# Substitutions in a minibinder against a Suillineae DRBM domain-containing protein

A binder at this site must cover a small nonpolar patch while accommodating exposed backbone groups and charges of both signs. The target, a DRBM domain-containing protein from Suillineae, presents this mixture on a strand, an adjoining loop and nearby helices.

Target sequence: MSPANQNHYAMRLNNFFQKRYGASAHQRHQYEVTSGGPQNHLLWEGTYLIEGIKYGVGQGSNKGDAKEAAAEDTIKLLAREGVIVP

Starting minibinder: SPIRFLSAANDAILERRNLPRVLAAIDAGLDEVFRVARALAPRKAREIARIRERARRERRRGGASEDVVALYAEIVRRLLRIMLRALEQ

Computed backbone of the complex, before any changes:
Amino acid sequence: MSPANQNHYAMRLNNFFQKRYGASAHQRHQYEVTSGGPQNHLLWEGTYLIEGIKYGVGQGSNKGDAKEAAAEDTIKLLAREGVIVP
Amino acid sequence: SPIRFLSAANDAILERRNLPRVLAAIDAGLDEVFRVARALAPRKAREIARIRERARRERRRGGASEDVVALYAEIVRRLLRIMLRALEQ
């Protein structure tokens, strides 16, 4: 397993959405990603939305890293709201 | 409308620019939003109001520290969730 896969924030968050929303999970959360800034293809920015509300944001040199960063940020914000992602 | 206000507030926090002014503007608009939230979900509105009082104290001490920004982001998101869930009913 590569070192990048050891964090698994996006997987943990996806499992949380499936358990919480079940059949509605697809409709209850989204993930968006863009290339941003003056060095567009060197910087990716990801955002998780939960029930239409923008939550965590993350950046990375590729789409996968941006998604992991956004997922980690989302998990932290949910924790501040008393929602624990196992 | 409260939904438009809260959605714009959330976007403004995420932009991370001019945060002291942004947070002051958000707080100034929250009184009307709380009136609506109390009508829709009084227990949840009271919980969020306690967070708002802490956020206001912290903002007076330090403007837009990371903790203050996180408190306002939580307030805005929780209020927005109340409004959006009310539309589903």
């Amino acid at each position: 397993m590569s070192p990048a896969n050891q964090n698994h924030y996006a997987m943990r968050l996806n499992n949380f959405f499936q358990k919480r929303y079940g059949a509605s999970a697809h409709q209850r959360h989204q993930y968006e990603v863009t290339s941003g800034g003056p060095q567009n293809h060197l910087l990716w920015e990801g955002t998780y939305l939960i029930e239409g509300i923008k939550y965590g944001v993350g950046q990375g040199s590729n789409k996968g890293d941006a998604k992991e960063a956004a997922a980690e940020d989302t998990i932290k914000l949910l924790a501040r709201e008393g929602v624990i992602v196992p | 409308s409260p939904i438009r206000f809260l959605s714009a507030a959330n976007d403004a926090i995420l932009e991370r620019r001019n945060l002291p002014r942004v947070l002051a503007a958000i707080d100034a608009g929250l009184d009307e939003v709380f009136r609506v939230a109390r009508a829709l979900a009084p227990r949840k509105a009271r919980e969020i109001a306690r967070i708002r009082e802490r956020a206001r104290r912290e903002r007076r001490r330090g403007g837009a520290s990371e903790d203050v920004v996180a408190l306002y982001a939580e307030i805005v998101r929780r209020l927005l969730r109340i409004m959006l869930r009310a539309l589903e009913q």

The target's loop residues E51 and G52 lead into a strand bearing I53, K54, Y55 and V57, and its helices contribute R20, R28, R80 and E81. Helix 1 of the starting binder meets target K54, while helix 4 extends from target R80 across I53 to R28.

All structures here are computer models, and every effect on binding is predicted from them rather than measured. Each step makes one or more substitutions in the template, meaning the best design so far.

## The loop, the strand and the flanking charges

Step 1 makes S7→R in binder helix 1, where the serine has no stable contact with the target. Introduced into the template, it produces a predicted gain in binding. R7 forms a hydrogen bond to the backbone of target G52, probably because the longer side chain reaches a loop that serine cannot. The substitution is carried forward.

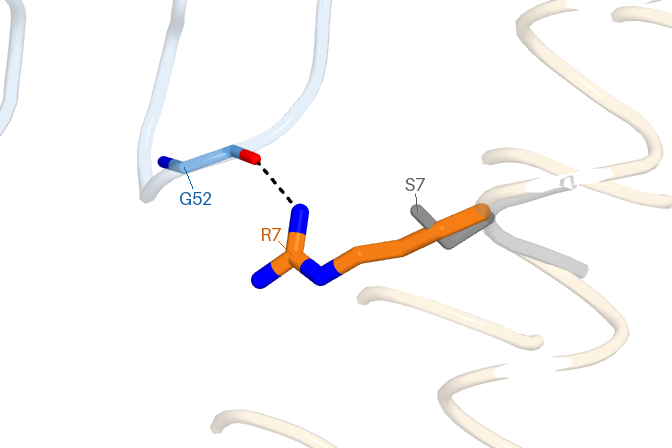
S7→R near target G52, with the old side chain in gray, the new one in orange and the target in blue. Each close-up shows one of several predicted models, with close polar atoms joined by dashes; the text follows the consensus of the predictions, so the two can differ.

Step 2 makes R78→K in binder helix 4, where the arginine only grazes target E81. The predicted effect on binding, judged against the template, is neutral. K78 has no persistent partner, although binder L14 now meets target V57, and binder D67 and R81 form salt bridges with target R80 and E51, respectively. These additions bring no evident benefit, and the template is unchanged.

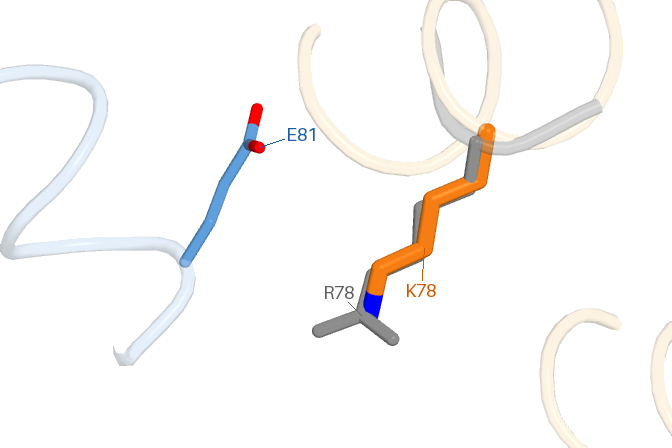
R78→K beside target E81.

Step 3 combines D11→F + L84→F. Binder D11 forms a salt bridge with target K54, and L84 rests against target I53. With both substitutions in place, predicted binding falls sharply, and the pair is discarded. The variant cannot be placed reliably on the target, so its contacts are unknown. Loss of the charge pair or crowding by either aromatic ring could be responsible.

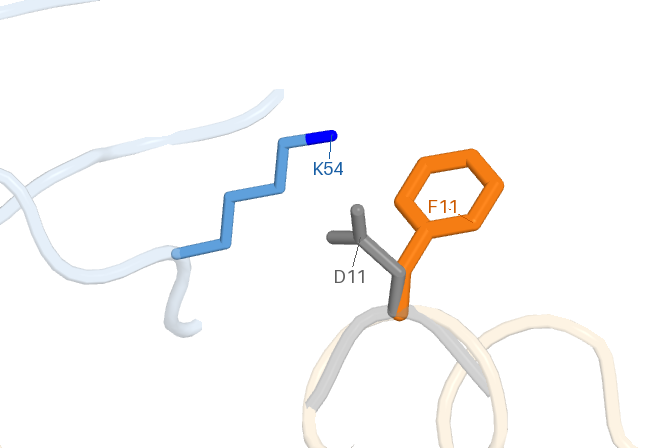
D11→F near target K54, with the variant overlaid on the template's pose.

Step 4 makes N10→R, replacing a binder asparagine that hydrogen-bonds to the backbone of target K54. For this variant, the predicted affinity declines steeply, and no dependable binding mode emerges. A short amide can donate and accept hydrogen bonds close to a strand, whereas arginine may be too large for that space. N10 is retained.

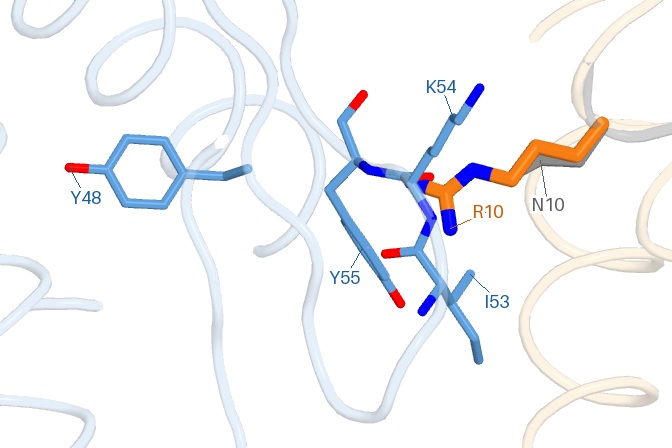
N10→R superimposed on the template's pose, with target Y48, I53, K54 and Y55.

Step 5 combines R78→E + R85→H. Binder R78 lightly brushes target E81, while R85 pairs with target E51 and lies near the like charge of target R20. The substitutions leave the binder's predicted hold looser than the template's and are not kept. E78 now puts a negative charge near target E81, H85 has no stable contact, and the bridge from binder E88 to target R28 disappears. Poorer charge matching plausibly outweighs new contacts elsewhere with target I53, V57 and R80, though neither substitution can be blamed individually.

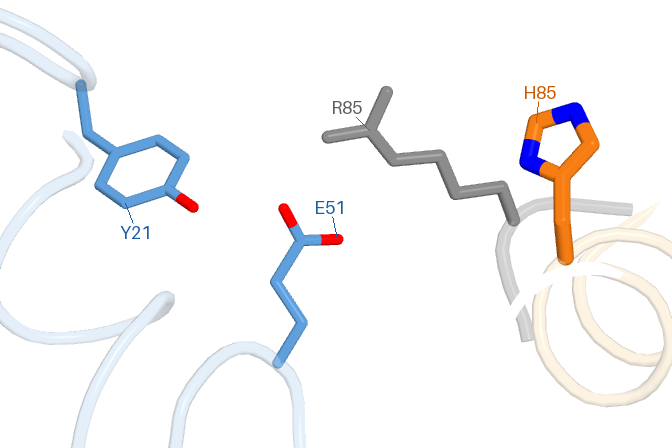
R85→H with target Y21 and E51.

Step 6 applies D11→P + L84→E to the binder residues that pair with target K54 and lean on target I53, respectively. Introduced into the template, they produce a large predicted loss in binding and are dropped. The model gives no trustworthy arrangement of the complex. Proline removes a charge and may distort helix 1, while glutamate would be a poor neighbor for isoleucine.

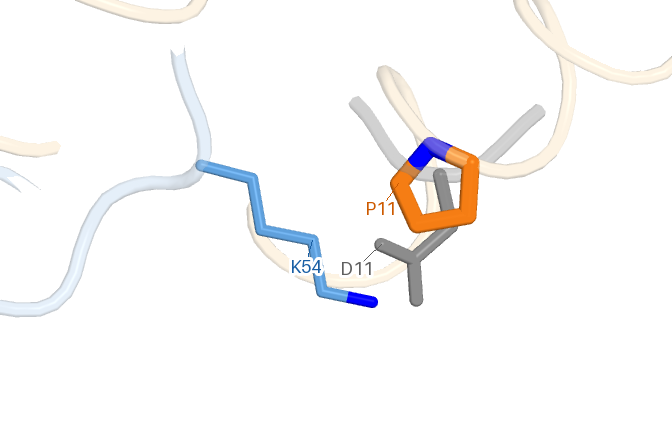
D11→P near target K54, with the variant placed in the template's pose.

## Helix 4 and the neighboring face of helix 1

Step 7 combines E74→I + R78→K. Binder E74 lies against target E81, which R78 touches only lightly. Judged against the template, the computed effect on binding is an improvement, and both substitutions are carried forward. I74 keeps the contact with target E81, while K78 has no steady partner. Since R78→K alone is neutral in step 2, I74 is the likelier source, perhaps because it preserves packing without bringing two carboxylates together.

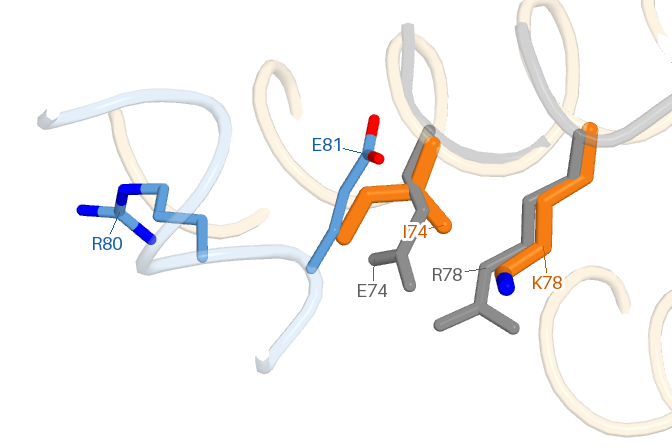
E74→I + R78→K with target R80 and E81.

Step 8 makes D11→E + L84→E, altering the binder's salt bridge to target K54 and its nonpolar contact with target I53. With these in place, modelled binding falls far below that of the template, which is retained. No reliable pose is found even though position 11 remains acidic. The extra length of E11, the new charge at position 84, or both may disrupt the fit.

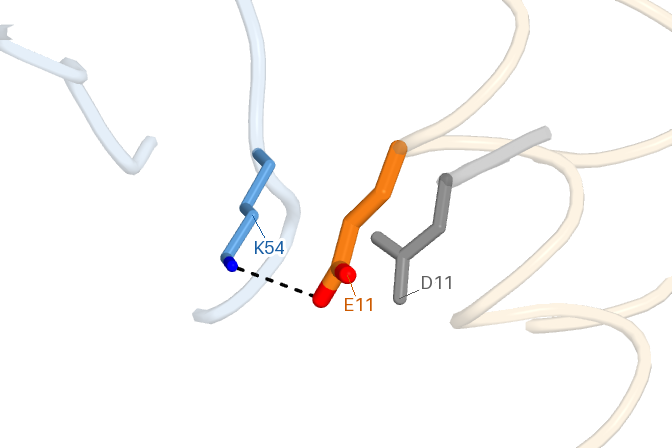
D11→E beside target K54.

Step 9 combines A73→G + L80→H. Binder A73 has no lasting target contact, and L80 sits against target I53. For this variant, the predicted affinity improves, and it becomes the template. G73 still lacks a partner and H80 still meets target I53, but the surrounding contacts shift. Binder R7 gains a hydrogen bond to the backbone of target E51 and rests on G52, while binder N10 settles against target I53. Binder R77 and L84 leave I53, and binder A70 leaves target R80. The gain may reflect closer seating of helix 1 on the loop and strand.

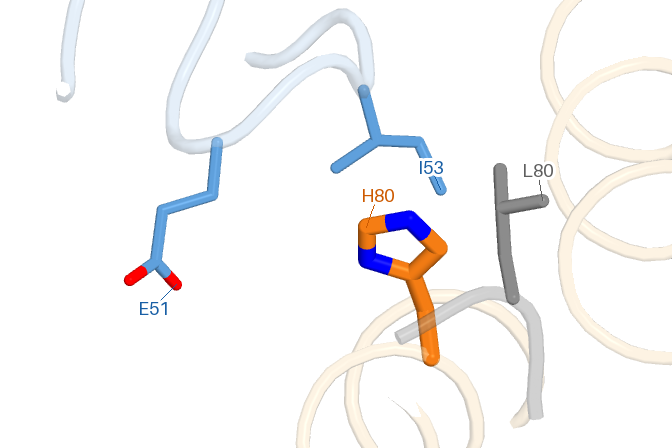
L80→H with target E51 and I53.

Step 10 makes D11→E + L84→R. Binder D11 pairs with target K54, and L84 now lies against target E51. The substitutions leave the predicted hold on the target looser, so the template stands. E11 touches target K54 without forming the salt bridge. R84 contacts target E51 and hydrogen-bonds to its backbone, while binder R7 loses its own bond there and its packing against G52. Glutamate may be too long for the original charge pair, and the two arginines may compete for the loop.

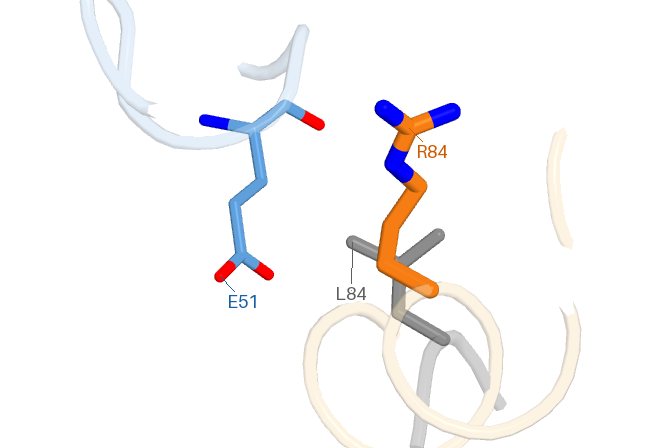
L84→R beside target E51.

## The contacts with the target's helices

Step 11 makes D67→E in binder helix 4, where the aspartate has no consistent target contact in the template. The substitution produces a predicted gain in binding and is kept. E67 forms a salt bridge with target R80, although binder R77 loses a contact with target L77. Aspartate makes the same bridge in steps 2 and 5, so the added methylene probably makes an accessible pairing easier to maintain.

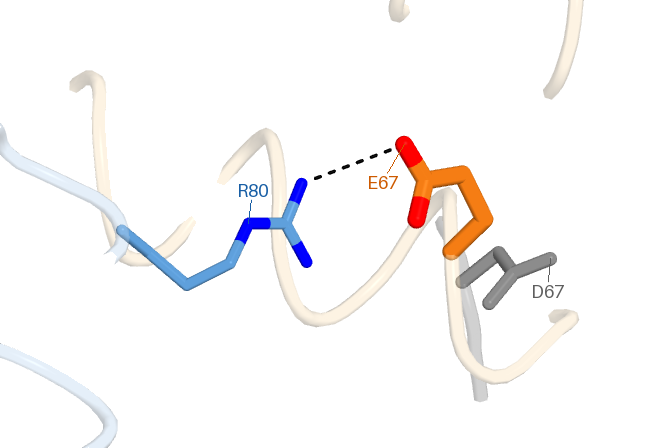
D67→E beside target R80.

Step 12 combines P2→R + A25→R + R81→K. Binder P2 and A25 have no regular contact with the target, whereas R81 hydrogen-bonds to target Y55 and pairs with target E81. The predicted effect on binding, judged against the template, is an improvement, and all three are carried forward. R2 and R25 find no stable partners, and K81 gives up both interactions to lie near the like charge of target R20. The contacts do not explain this result.

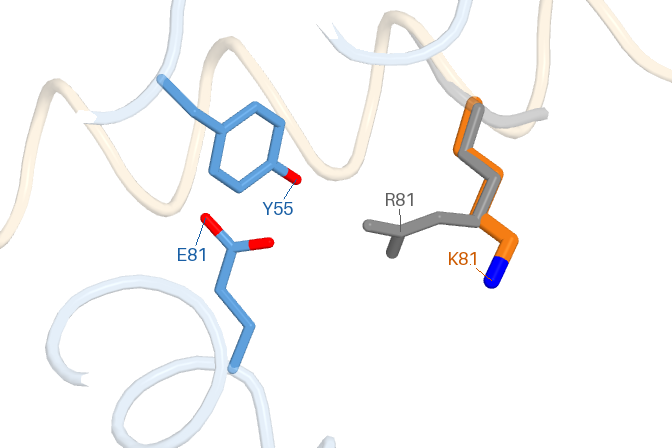
R81→K with target Y55 and E81.

## Around target I53 and K54

Step 13 makes H80→L, returning a binder residue that rests on target I53 to its starting identity. With leucine in place, predicted binding falls, and H80 is retained. L80 still meets I53, and binder A70 and L84 regain their contacts with target R80 and I53, respectively. Binder R7, however, loses its hydrogen bond to target E51 and its packing against G52 and I53. This reverses much of the shift in step 9 while G73 remains, suggesting that histidine helps by influencing how helix 1 sits.

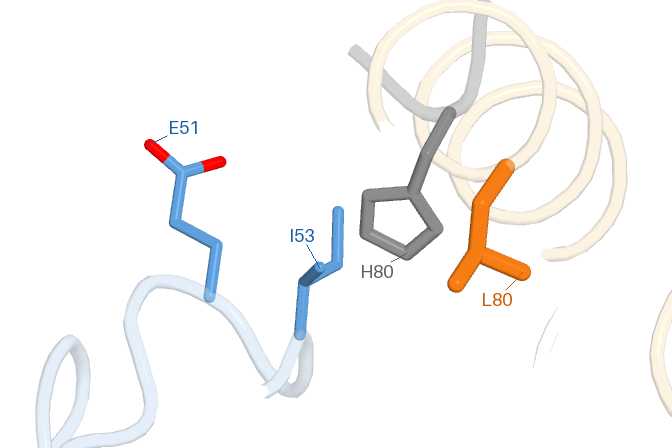
H80→L with target E51 and I53.

Step 14 makes D11→N, replacing a binder aspartate that both lies against target K54 and forms a salt bridge with it. For this variant, the computed affinity declines greatly, and the template is kept. No credible bound arrangement is obtained. Because asparagine is similar in size but neutral, the negative charge is very likely what matters in this comparison.

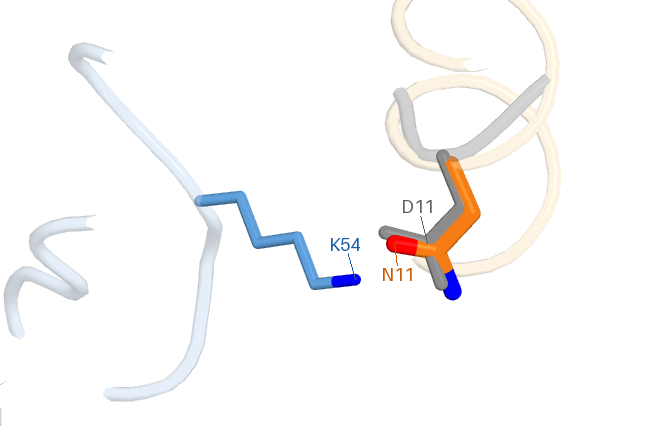
D11→N near target K54, superimposed on the template's pose.

Step 15 combines N10→H + L40→I. Binder N10 touches target I53 and bonds to the backbone of K54, while L40, in binder helix 2, has no sustained target contact. The pair leaves the predicted hold much looser and is rejected. The binder's position is uncertain. As in step 4, a larger residue may not reproduce the asparagine's fit against the strand, although an effect of I40 on the fold cannot be excluded.

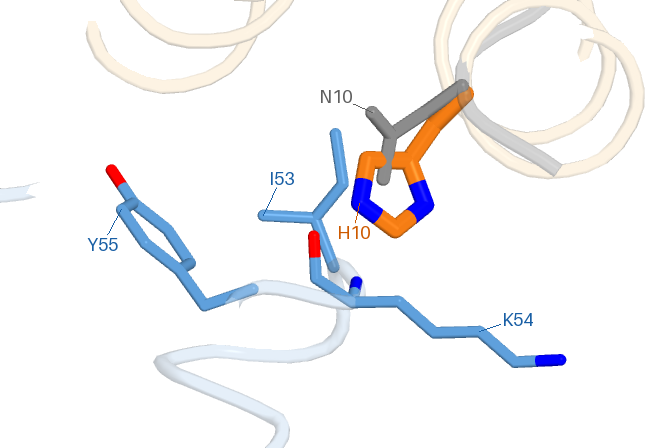
N10→H overlaid on the template's pose, with target I53, K54 and Y55.

Step 16 combines R7→S + H80→L + L87→A. Binder R7 bonds to the backbone of target E51 and G52 and lies against G52 and I53. Binder H80 also touches I53, and L87 has no steady partner. Introduced into the template, these substitutions produce a large predicted loss in binding and are not adopted. Neither S7 nor A87 engages the target, and L80 stays on I53, with the same returning contacts as in step 13. Binder N10 and D11 lose their packing against the strand, and binder K78 loses a hydrogen bond to the backbone of target E81. The loss exceeds that of H80→L alone, plausibly because R7 is removed, though L87→A is not tested separately.

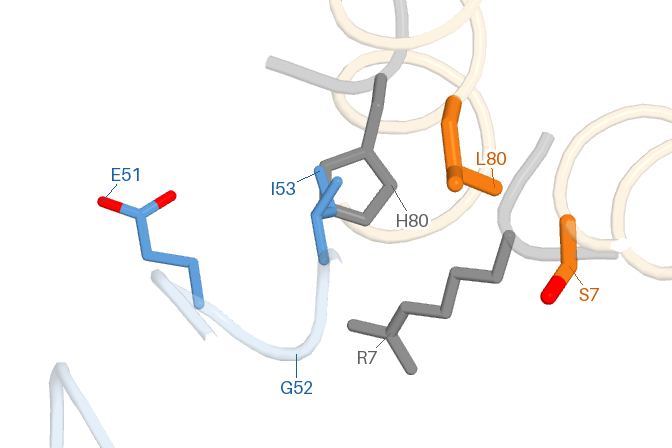
R7→S + H80→L with target E51, G52 and I53.

## The interface as a whole

The best design is the template established in step 12, which is predicted to bind far better than the starting minibinder. It carries P2→R + S7→R + A25→R + D67→E + A73→G + E74→I + R78→K + L80→H + R81→K, and its interface is modelled with confidence.

Final sequence: SRIRFLRAANDAILERRNLPRVLARIDAGLDEVFRVARALAPRKAREIARIRERARRERRRGGASEEVVALYGIIVRKLHKIMLRALEQ

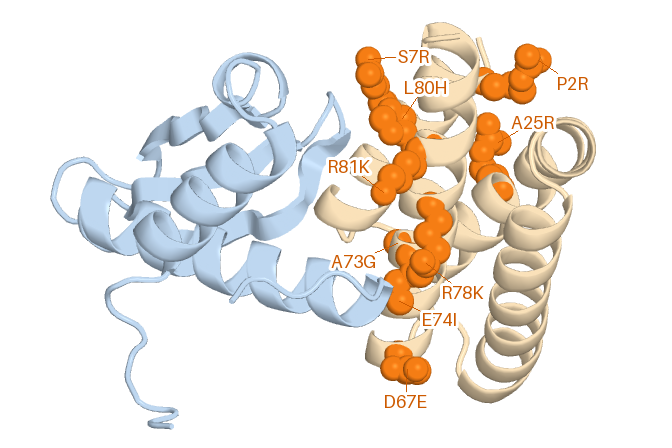
The final complex, with the target in pale blue, the binder in pale orange and the side chains that differ from the start as orange spheres.

The predictions favor a binder whose helix 1 makes well-matched polar contacts with the target's loop and strand. This means a long hydrogen-bond donor, arginine, at position 7 for the backbone of target E51 and G52, a compact asparagine at 10 for the backbone of target K54, and aspartate at 11 for that lysine's charge.

On binder helix 4, they favor glutamate at 67 opposite target R80, a nonpolar residue at 74 against target E81, and histidine over leucine at 80 beside target I53. The best model also retains leucine at 84, along with salt bridges from binder R85 and E88 to target E51 and R28, although no step isolates their contributions.

The predictions argue against enlarging binder residue 10, neutralizing residue 11 or drawing R7 away from the loop. Less certainly, because the evidence comes from combined substitutions, they also disfavor lengthening residue 11, placing acidic side chains beside target E81, and putting charged or aromatic residues at binder position 84.